# Tuning a minibinder against a recombinase zinc beta ribbon protein

The surface covered by this binder combined a helical face, part acidic and part hydrophobic, with a neighboring turn between two strands. It belonged to a bacterial recombinase zinc beta ribbon domain-containing protein, of which the sequence here may be just one domain. All structures and binding effects below came from computation, and none was measured.

Target: MEGNHPAIISPQEFDAVQKQMALRCPGKNRQSCVSTFSSKIKCGDCGSWYGSKVWHSTSKYRKTIWQCNHKFDGGEKCTTPHLDEETIKELFVKAVNILLTEKDEIIENFNAIKDTLFDLRPLETERLQLQEELNVVAELIQQCIKENARIALDQKEYQKRYDGLAKRLDNVQERLDEVSQTITEKQAHREKIEMFLAGLQNQEDLVTEFDEDLWYSLIEYMTVFDKEDIRFTFKDGTGIKV

Starting 72-residue minibinder: SARERRRRSPKYPALKPVFVRMLRRFPEQVPRYLRDAGVDVDFSPYSPEFLRNPGNQAAREELAQKILDRIL

This is the structural model for those sequences.
């Protein structure tokens, strides 16, 4: 038997899977992961990601720097600077400590967002109601078919009734698919919110050194405009200029 | 769990002040939250600079009410 069935997923499903994987891999250096700062640093000139380069000859001059991947796209250079990793770590610690001055307010606000905008309960109730209606219509269709097989019915009236039930079934299925997709998308946002809140709540004191688990829990990305204008965007959307 | 579902009230009395505060302090973030939640509220009359201005409290309250009217 041929078992080669290609898996096809929609862009929205692919996106949801990527977000879910990011939520499930917080905080630890893993051998299969790329660098800590991969896909986290945006160029303020062009919006491209920064990439790393390693300066090394003999080991005592070795240094990893980060710069815009598309610095020369379009014929003109981006003006955004290189950053070494020590600078990124120092700036993150400063940004987190600024974020922490508003910790209680951020937690209150983001819980309100989670419990209102991303409340799944009405959608879960609707999904259950649609599943029940789907079962009812499917039973009505089966009974319609059984009656036609046992009794000499007017075939115009049978077909009209069958077509009406079939259309009702299609409409219910379509709405059920919509609701199910919305639940998946909102659950992914809730899980991201929960990871951020857990990371923030665990910080009782000022941060004094870079912590990779905290970085993955809190950061969405950072944007570099120049040496004096570097902005951190946290998972709640808070922007902090350091 | 049914008791917890009934406690889900559209009237947390503090919700409007929370959104008013978020609109002043985080005016860029609130549109993102709404978009991520599929809630369509028009922010075109309200620049982030305008929402940050302490003198524009009435506009923030009006916008917060529009947001809450769209949330169920």

Every residue mentioned with a number above 100 is the target's, and the rest are the binder's. At the start, the binder's helix 2 lay along the target helix running through E105, N109, I113 and T116. Helix 3 reached F110, L117, F118 and the turn at D236 and G237. Each design was made from, and compared with, the best one so far, the baseline.

## 1. Positions 22 and 26

With M to L at position 22 and F to H at position 26, predicted engagement of the target waned. L22, in helix 2, still packed against N109 and I113. In the following loop, H26 gave up the phenylalanine's contact with T238 and hydrogen-bonded to E105. Meanwhile R25 lost its salt bridge to E102, and Q29 its bond to the G237 backbone. Those losses may have mattered, but neither mutation could be blamed alone.

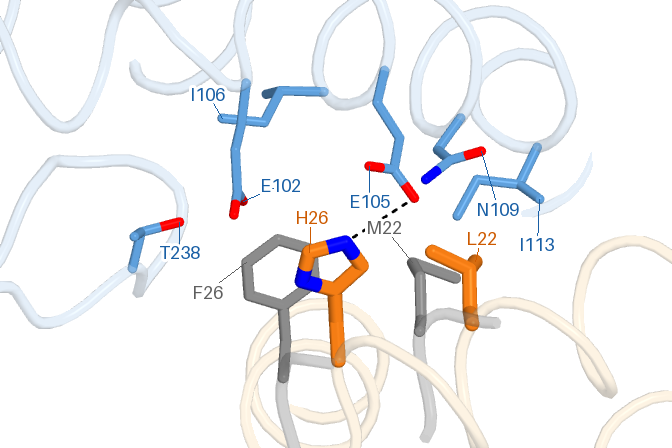
M22L and F26H near E102, E105, I106, N109, I113 and T238, with old side chains gray, new ones orange and target residues blue. Only one of the repeated predictions is pictured each time, with dashes for its possible hydrogen bonds; the text goes by what most predictions agree on, which may be fewer bonds.

## 2. Positions 21 and 25

Swapping in R to A at position 21 and R to N at position 25 gave a much weaker predicted binder, which could not be placed reliably on the target. Both helix 2 arginines had formed salt bridges, R21 with E105 and E108, and R25 with E102 and E105. Removing both probably left this acidic patch without enough complementary charge.

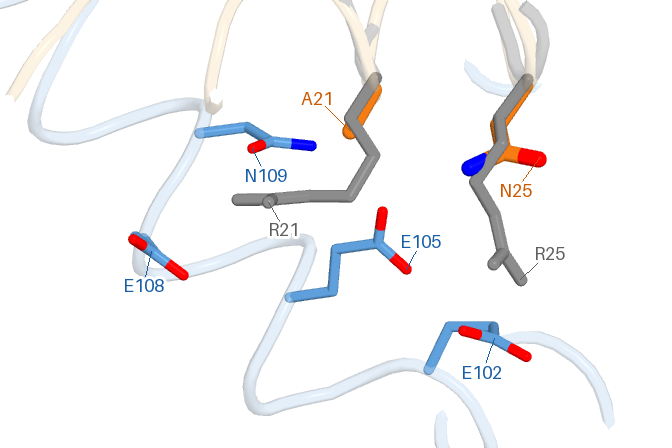
R21A and R25N, laid onto the earlier design's pose, beside E102, E105, E108 and N109.

## 3. Positions 26 and 32

If F to H at position 26 and R to H at position 32 were made together, the binder was expected to bind far better. H26 left T238 and settled against E102 and I106. In helix 3, where R32 had only grazed G237, H32 lay against D236 and G237 and hydrogen-bonded to the K235 backbone. L15 and V18 also reached I113, although some polar contacts, including R21's bridge to E108, disappeared.

A compact ring that can both pack and hydrogen-bond plausibly suited these partly polar sites, though neither histidine was introduced alone. This design became the baseline.

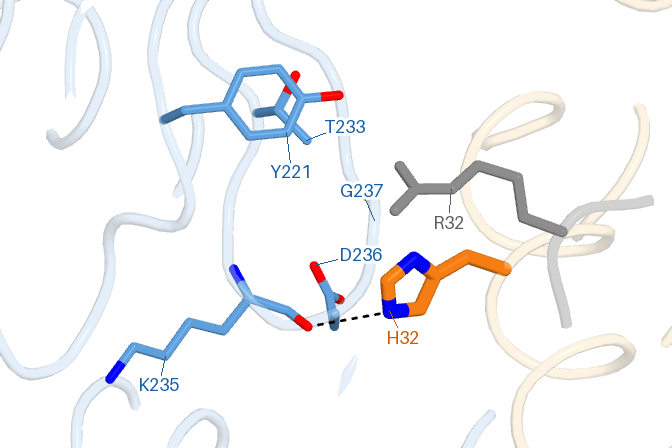
R32H beside the target's K235, D236 and G237.

## 4. Position 39

When V to H at position 39 was modeled, the complex was stabilized. The valine, in the loop after helix 3, had scarcely reached L117, whereas the histidine hydrogen-bonded to that residue's backbone. The larger side chain seemed to close a gap at the edge of the interface, despite K11 now sitting near the like-charged R121. H39 was carried forward into the new baseline.

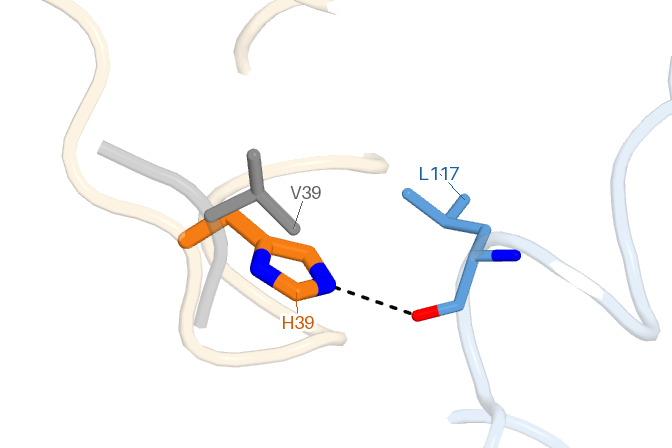
V39H next to the target's L117.

## 5. Positions 36 and 50

With D to Q at position 36 and F to Y at position 50, predicted engagement persisted essentially unchanged. Q36, in helix 3, kept the aspartate's packing on H189 and added a backbone hydrogen bond there, along with contact with I193, to no evident benefit. Position 50, in helix 4, had no consistent target contact with either ring. Neither mutation was kept.

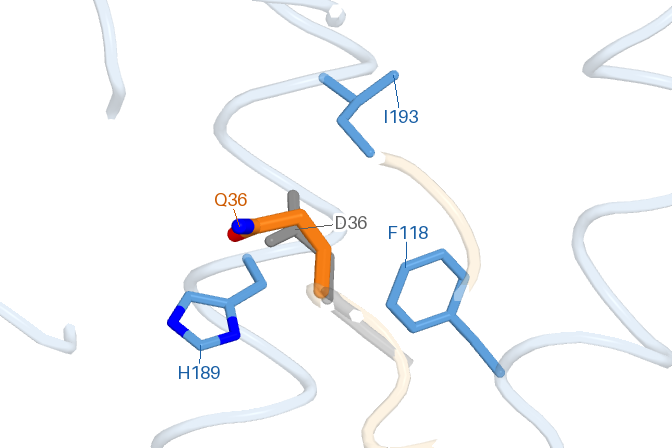
D36Q with the target's F118, H189 and I193.

## 6. Position 71

Swapping in I to V at position 71 left predicted binding much like the baseline's. The shorter helix 5 side chain still rested on T116 and L117, and H39 picked up packing on L117. The extra carbon of isoleucine appeared dispensable, but with nothing gained, I71 stayed.

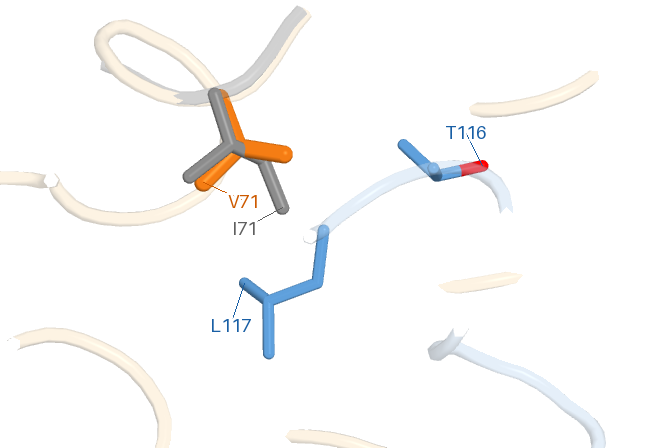
I71V against the target's T116 and L117.

## 7. Positions 25 and 37

If R to Q at position 25 and A to T at position 37 were made, the binder was expected to bind worse. Q25 reduced the salt bridge with E105 to a neutral hydrogen bond. T37, in helix 3, kept the alanine's contacts with L117, F118 and K186 and packed further onto K186, but D36 came off H189 and H39 lost its bond to L117. Either the missing charge or crowding by the branched threonine could have been responsible.

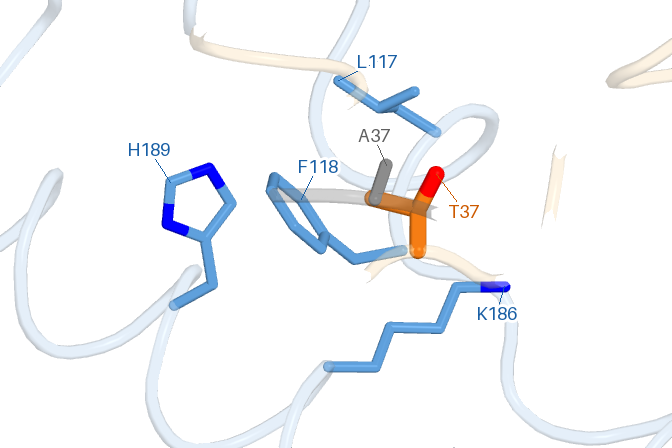
A37T among the target's L117, F118, K186 and H189.

## 8. Positions 29 and 39

When Q to A at position 29 and H to F at position 39 were modeled, the complex was largely unaffected. A29, in helix 3, lost the glutamine's hydrogen bonds to D236 and T238 but kept the main-chain bond with G237, which needs no side chain. F39 packed on L117 instead of bonding to its backbone. Unless the mutations offset each other, neither position depended on side-chain hydrogen bonding. The baseline stood.

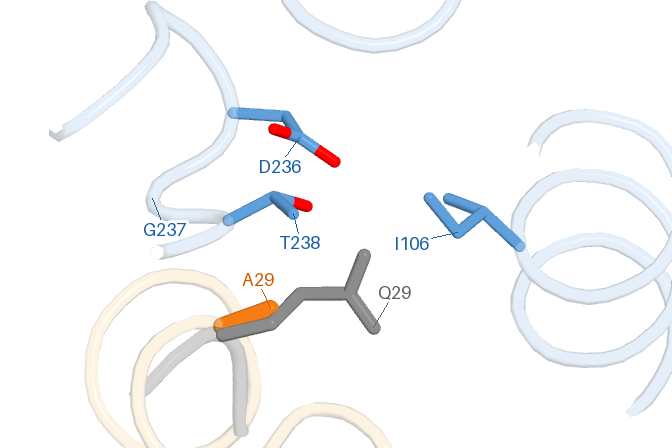
Q29A beside the target's I106, D236, G237 and T238.

## 9. Positions 19 and 21

With F to Y at position 19 and R to Q at position 21, predicted engagement held about level. Y19, in helix 2, covered I113 as the phenylalanine had. Q21 hydrogen-bonded to E105 in place of the arginine's bond to N109. Since R21 no longer formed a salt bridge in the baseline, a neutral polar residue was plausibly enough. Neither mutation was retained.

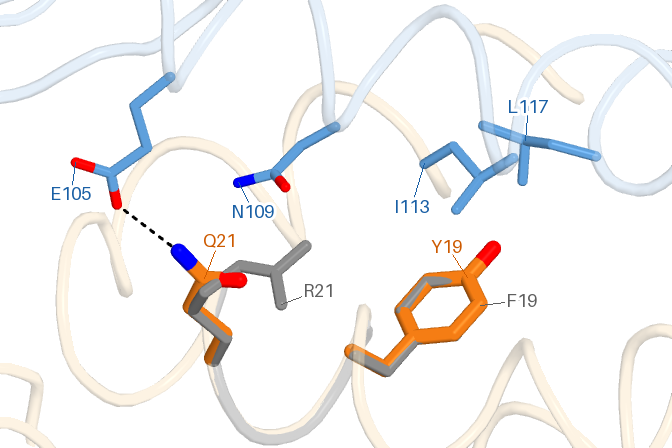
F19Y and R21Q facing E105, N109, I113 and L117.

## 10. Positions 11 and 49

Swapping in K to A at position 11 and E to Y at position 49 gave about the same predicted binding. A11, in helix 2, removed the positive charge near R121. Y49, in helix 4, gave up the salt bridge to R231 and merely brushed K241. A relieved repulsion and a lost attraction may have canceled, or both may have been minor. The baseline stayed.

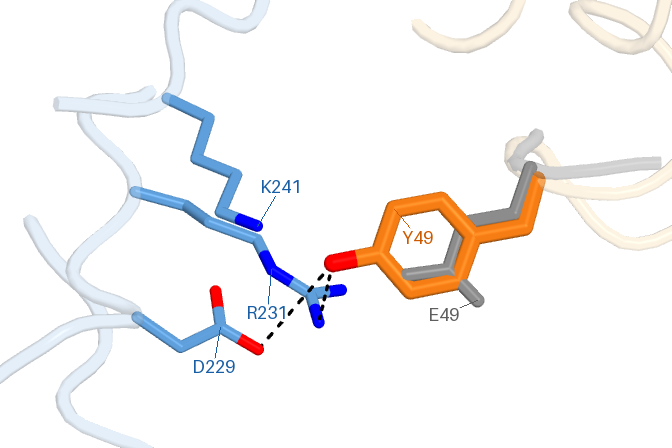
E49Y near the target's D229, R231 and K241.

## 11. Positions 28 and 33

If E to V at position 28 and Y to F at position 33 were made, the binder was expected to bind far worse. Both lay in helix 3. E28 had only skimmed G237 and G239, and V28 made no lasting contact. Y33 had nestled among F110, L117, I193 and D236 while hydrogen-bonding to D236. F33 kept F110 and L117 and touched I113, but lost I193 and D236. H26 also slipped off E102 and I106. The missing hydroxyl was the likelier cause, though it was not isolated.

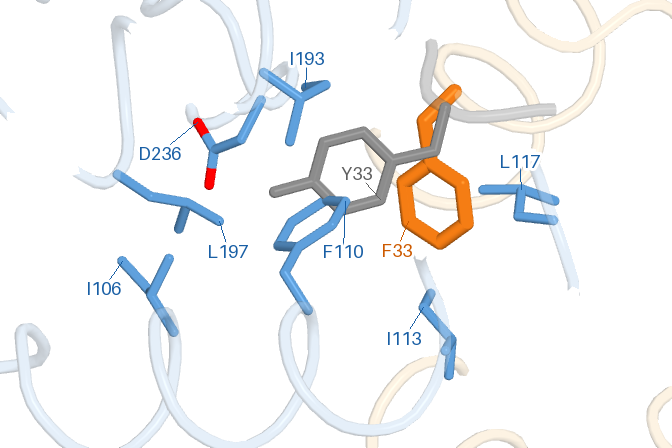
Y33F surrounded by F110, I113, L117, I193 and D236.

## 12. Position 36

When D to Q at position 36 was modeled alone, the complex was about as stable as before. As in design 5, Q36 gained a backbone hydrogen bond with H189 and reached I193. The site apparently had no need of a negative charge and did not reward the extra reach. D36 remained.

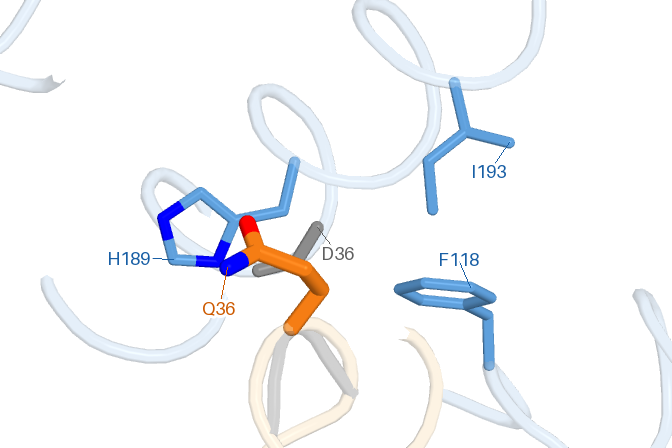
D36Q on its own, beside F118, H189 and I193.

## 13. Positions 18 and 22

With V to L at position 18 and M to K at position 22, predicted engagement fell sharply, and no dependable binding arrangement emerged. These helix 2 neighbors had both packed on N109 and I113, with V18 also on A112. Pressing a charged lysine against I113 would probably be costly, and the bulkier leucine may have added crowding.

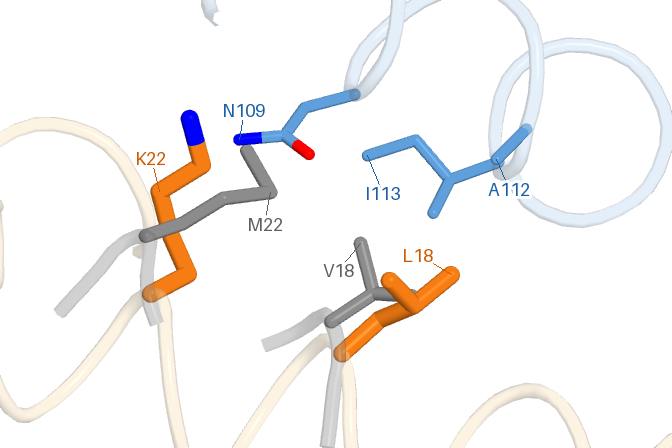
V18L and M22K opposite N109, A112 and I113.

## 14. Positions 11 and 33

Swapping in K to R at position 11 and Y to M at position 33 produced a far weaker predicted binder. R11 added a hydrogen bond to T116 but stayed near R121. M33 held F110 and L117 yet lost I193 and D236, just as F33 had, and H26 again left I106. Both replacements came with another mutation, but the shared pattern suggested that hydrophobic packing alone could not stand in for tyrosine.

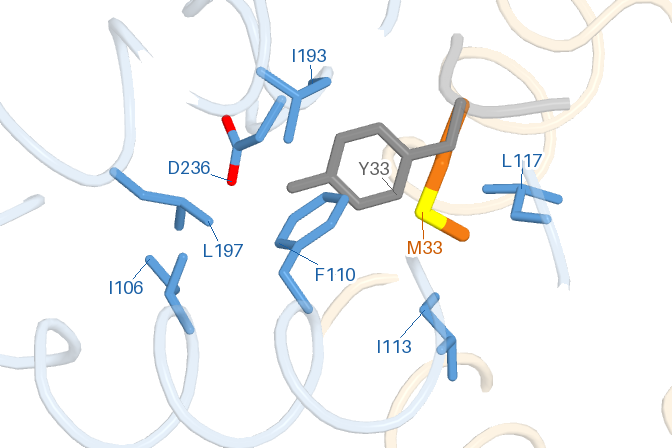
Y33M among the target's F110, I113, L117, I193 and D236.

## 15. Positions 19 and 37

If F to K at position 19 and A to S at position 37 were made, the binder was expected to bind much worse, and its position on the target became uncertain. F19 had covered I113, and A37 had fitted against L117 and F118. Each mutation put a polar group against a hydrophobic surface, so either or both could have done the damage.

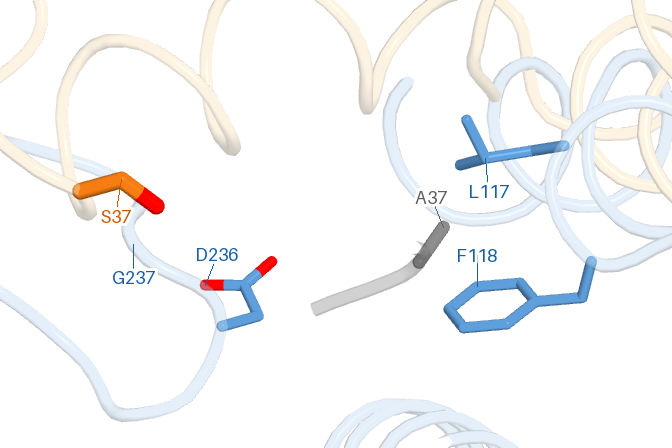
A37S, laid onto the earlier design's pose, near L117, F118, D236 and G237.

## 16. Positions 39 and 49

When H to F at position 39 and E to D at position 49 were modeled, the complex showed little change in stability. D49 preserved the salt bridge to R231, and F39 again traded the hydrogen bond for packing on L117. Histidine's advantage over valine therefore probably came from reaching L117, by either means. The baseline was kept.

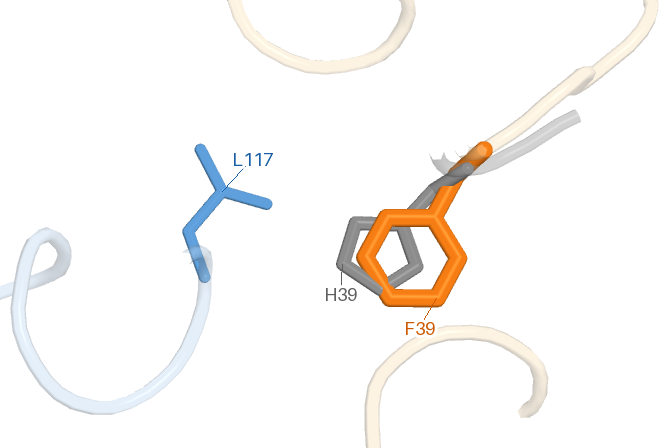
H39F alongside the target's L117.

## 17. Position 32

With H to N at position 32, predicted engagement stayed about the same. N32 still lay against D236 and G237, and its backbone partner shifted from K235 to D236. A compact hydrogen-bonding side chain seemed sufficient here, with or without a ring. H32 stayed.

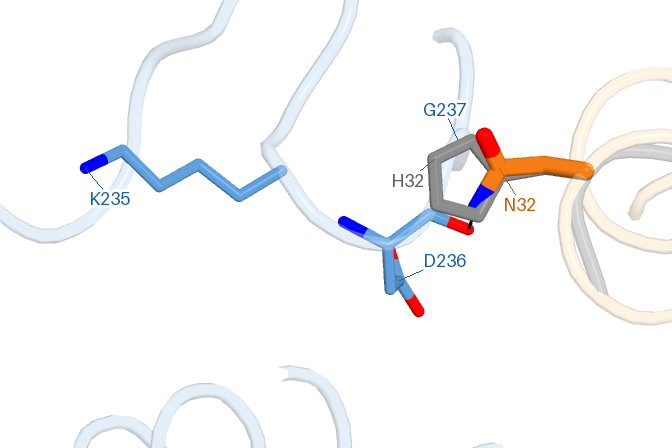
H32N at the turn formed by K235, D236 and G237.

## 18. Position 22

Swapping in M to S at position 22 gave a far weaker predicted binder, with no trustworthy placement on the target. Serine was presumably too short and polar to cover N109 and I113 as methionine had. This single mutation showed that the modeled interface depended heavily on position 22.

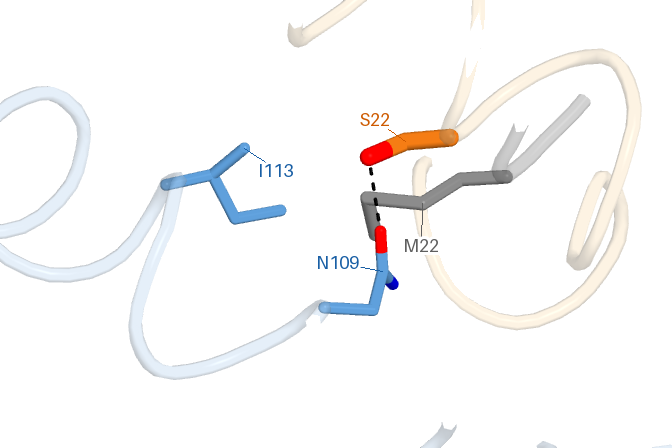
M22S facing the target's N109 and I113.

## What the target wants from a binder

The best overall was design 4, carrying F to H at position 26, R to H at position 32 and V to H at position 39. It was predicted to bind far better than the start, with a confidently modeled interface.

Final sequence: SARERRRRSPKYPALKPVFVRMLRRHPEQVPHYLRDAGHDVDFSPYSPEFLRNPGNQAAREELAQKILDRIL

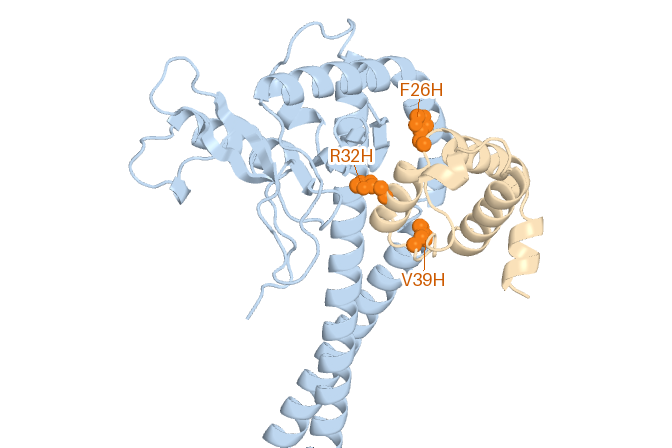
The whole final complex, with the target pale blue, the binder pale orange and side chains that differ from the start as orange spheres.

The predictions favored nonpolar cover for the patch around I113, L117 and F118: methionine at position 22, valine at 18, an aromatic ring at 19 and alanine at 37. They favored tyrosine at 33, which could both pack on F110 and hydrogen-bond to D236, and arginine at 25 opposite E105. Apart from position 22, these preferences rested on paired mutations.

Around that core, the models preferred histidine at 26, a compact hydrogen-bonding residue at 32 and a ring large enough to reach L117 at 39. Positions 11, 21, 29, 36, 49, 50 and 71 tolerated some substitution without predicted gain. The changes they argued against were shrinking position 22, putting charged or small polar groups on the hydrophobic patch, removing the hydroxyl at 33 and stripping the positive charge that faced the target's glutamates.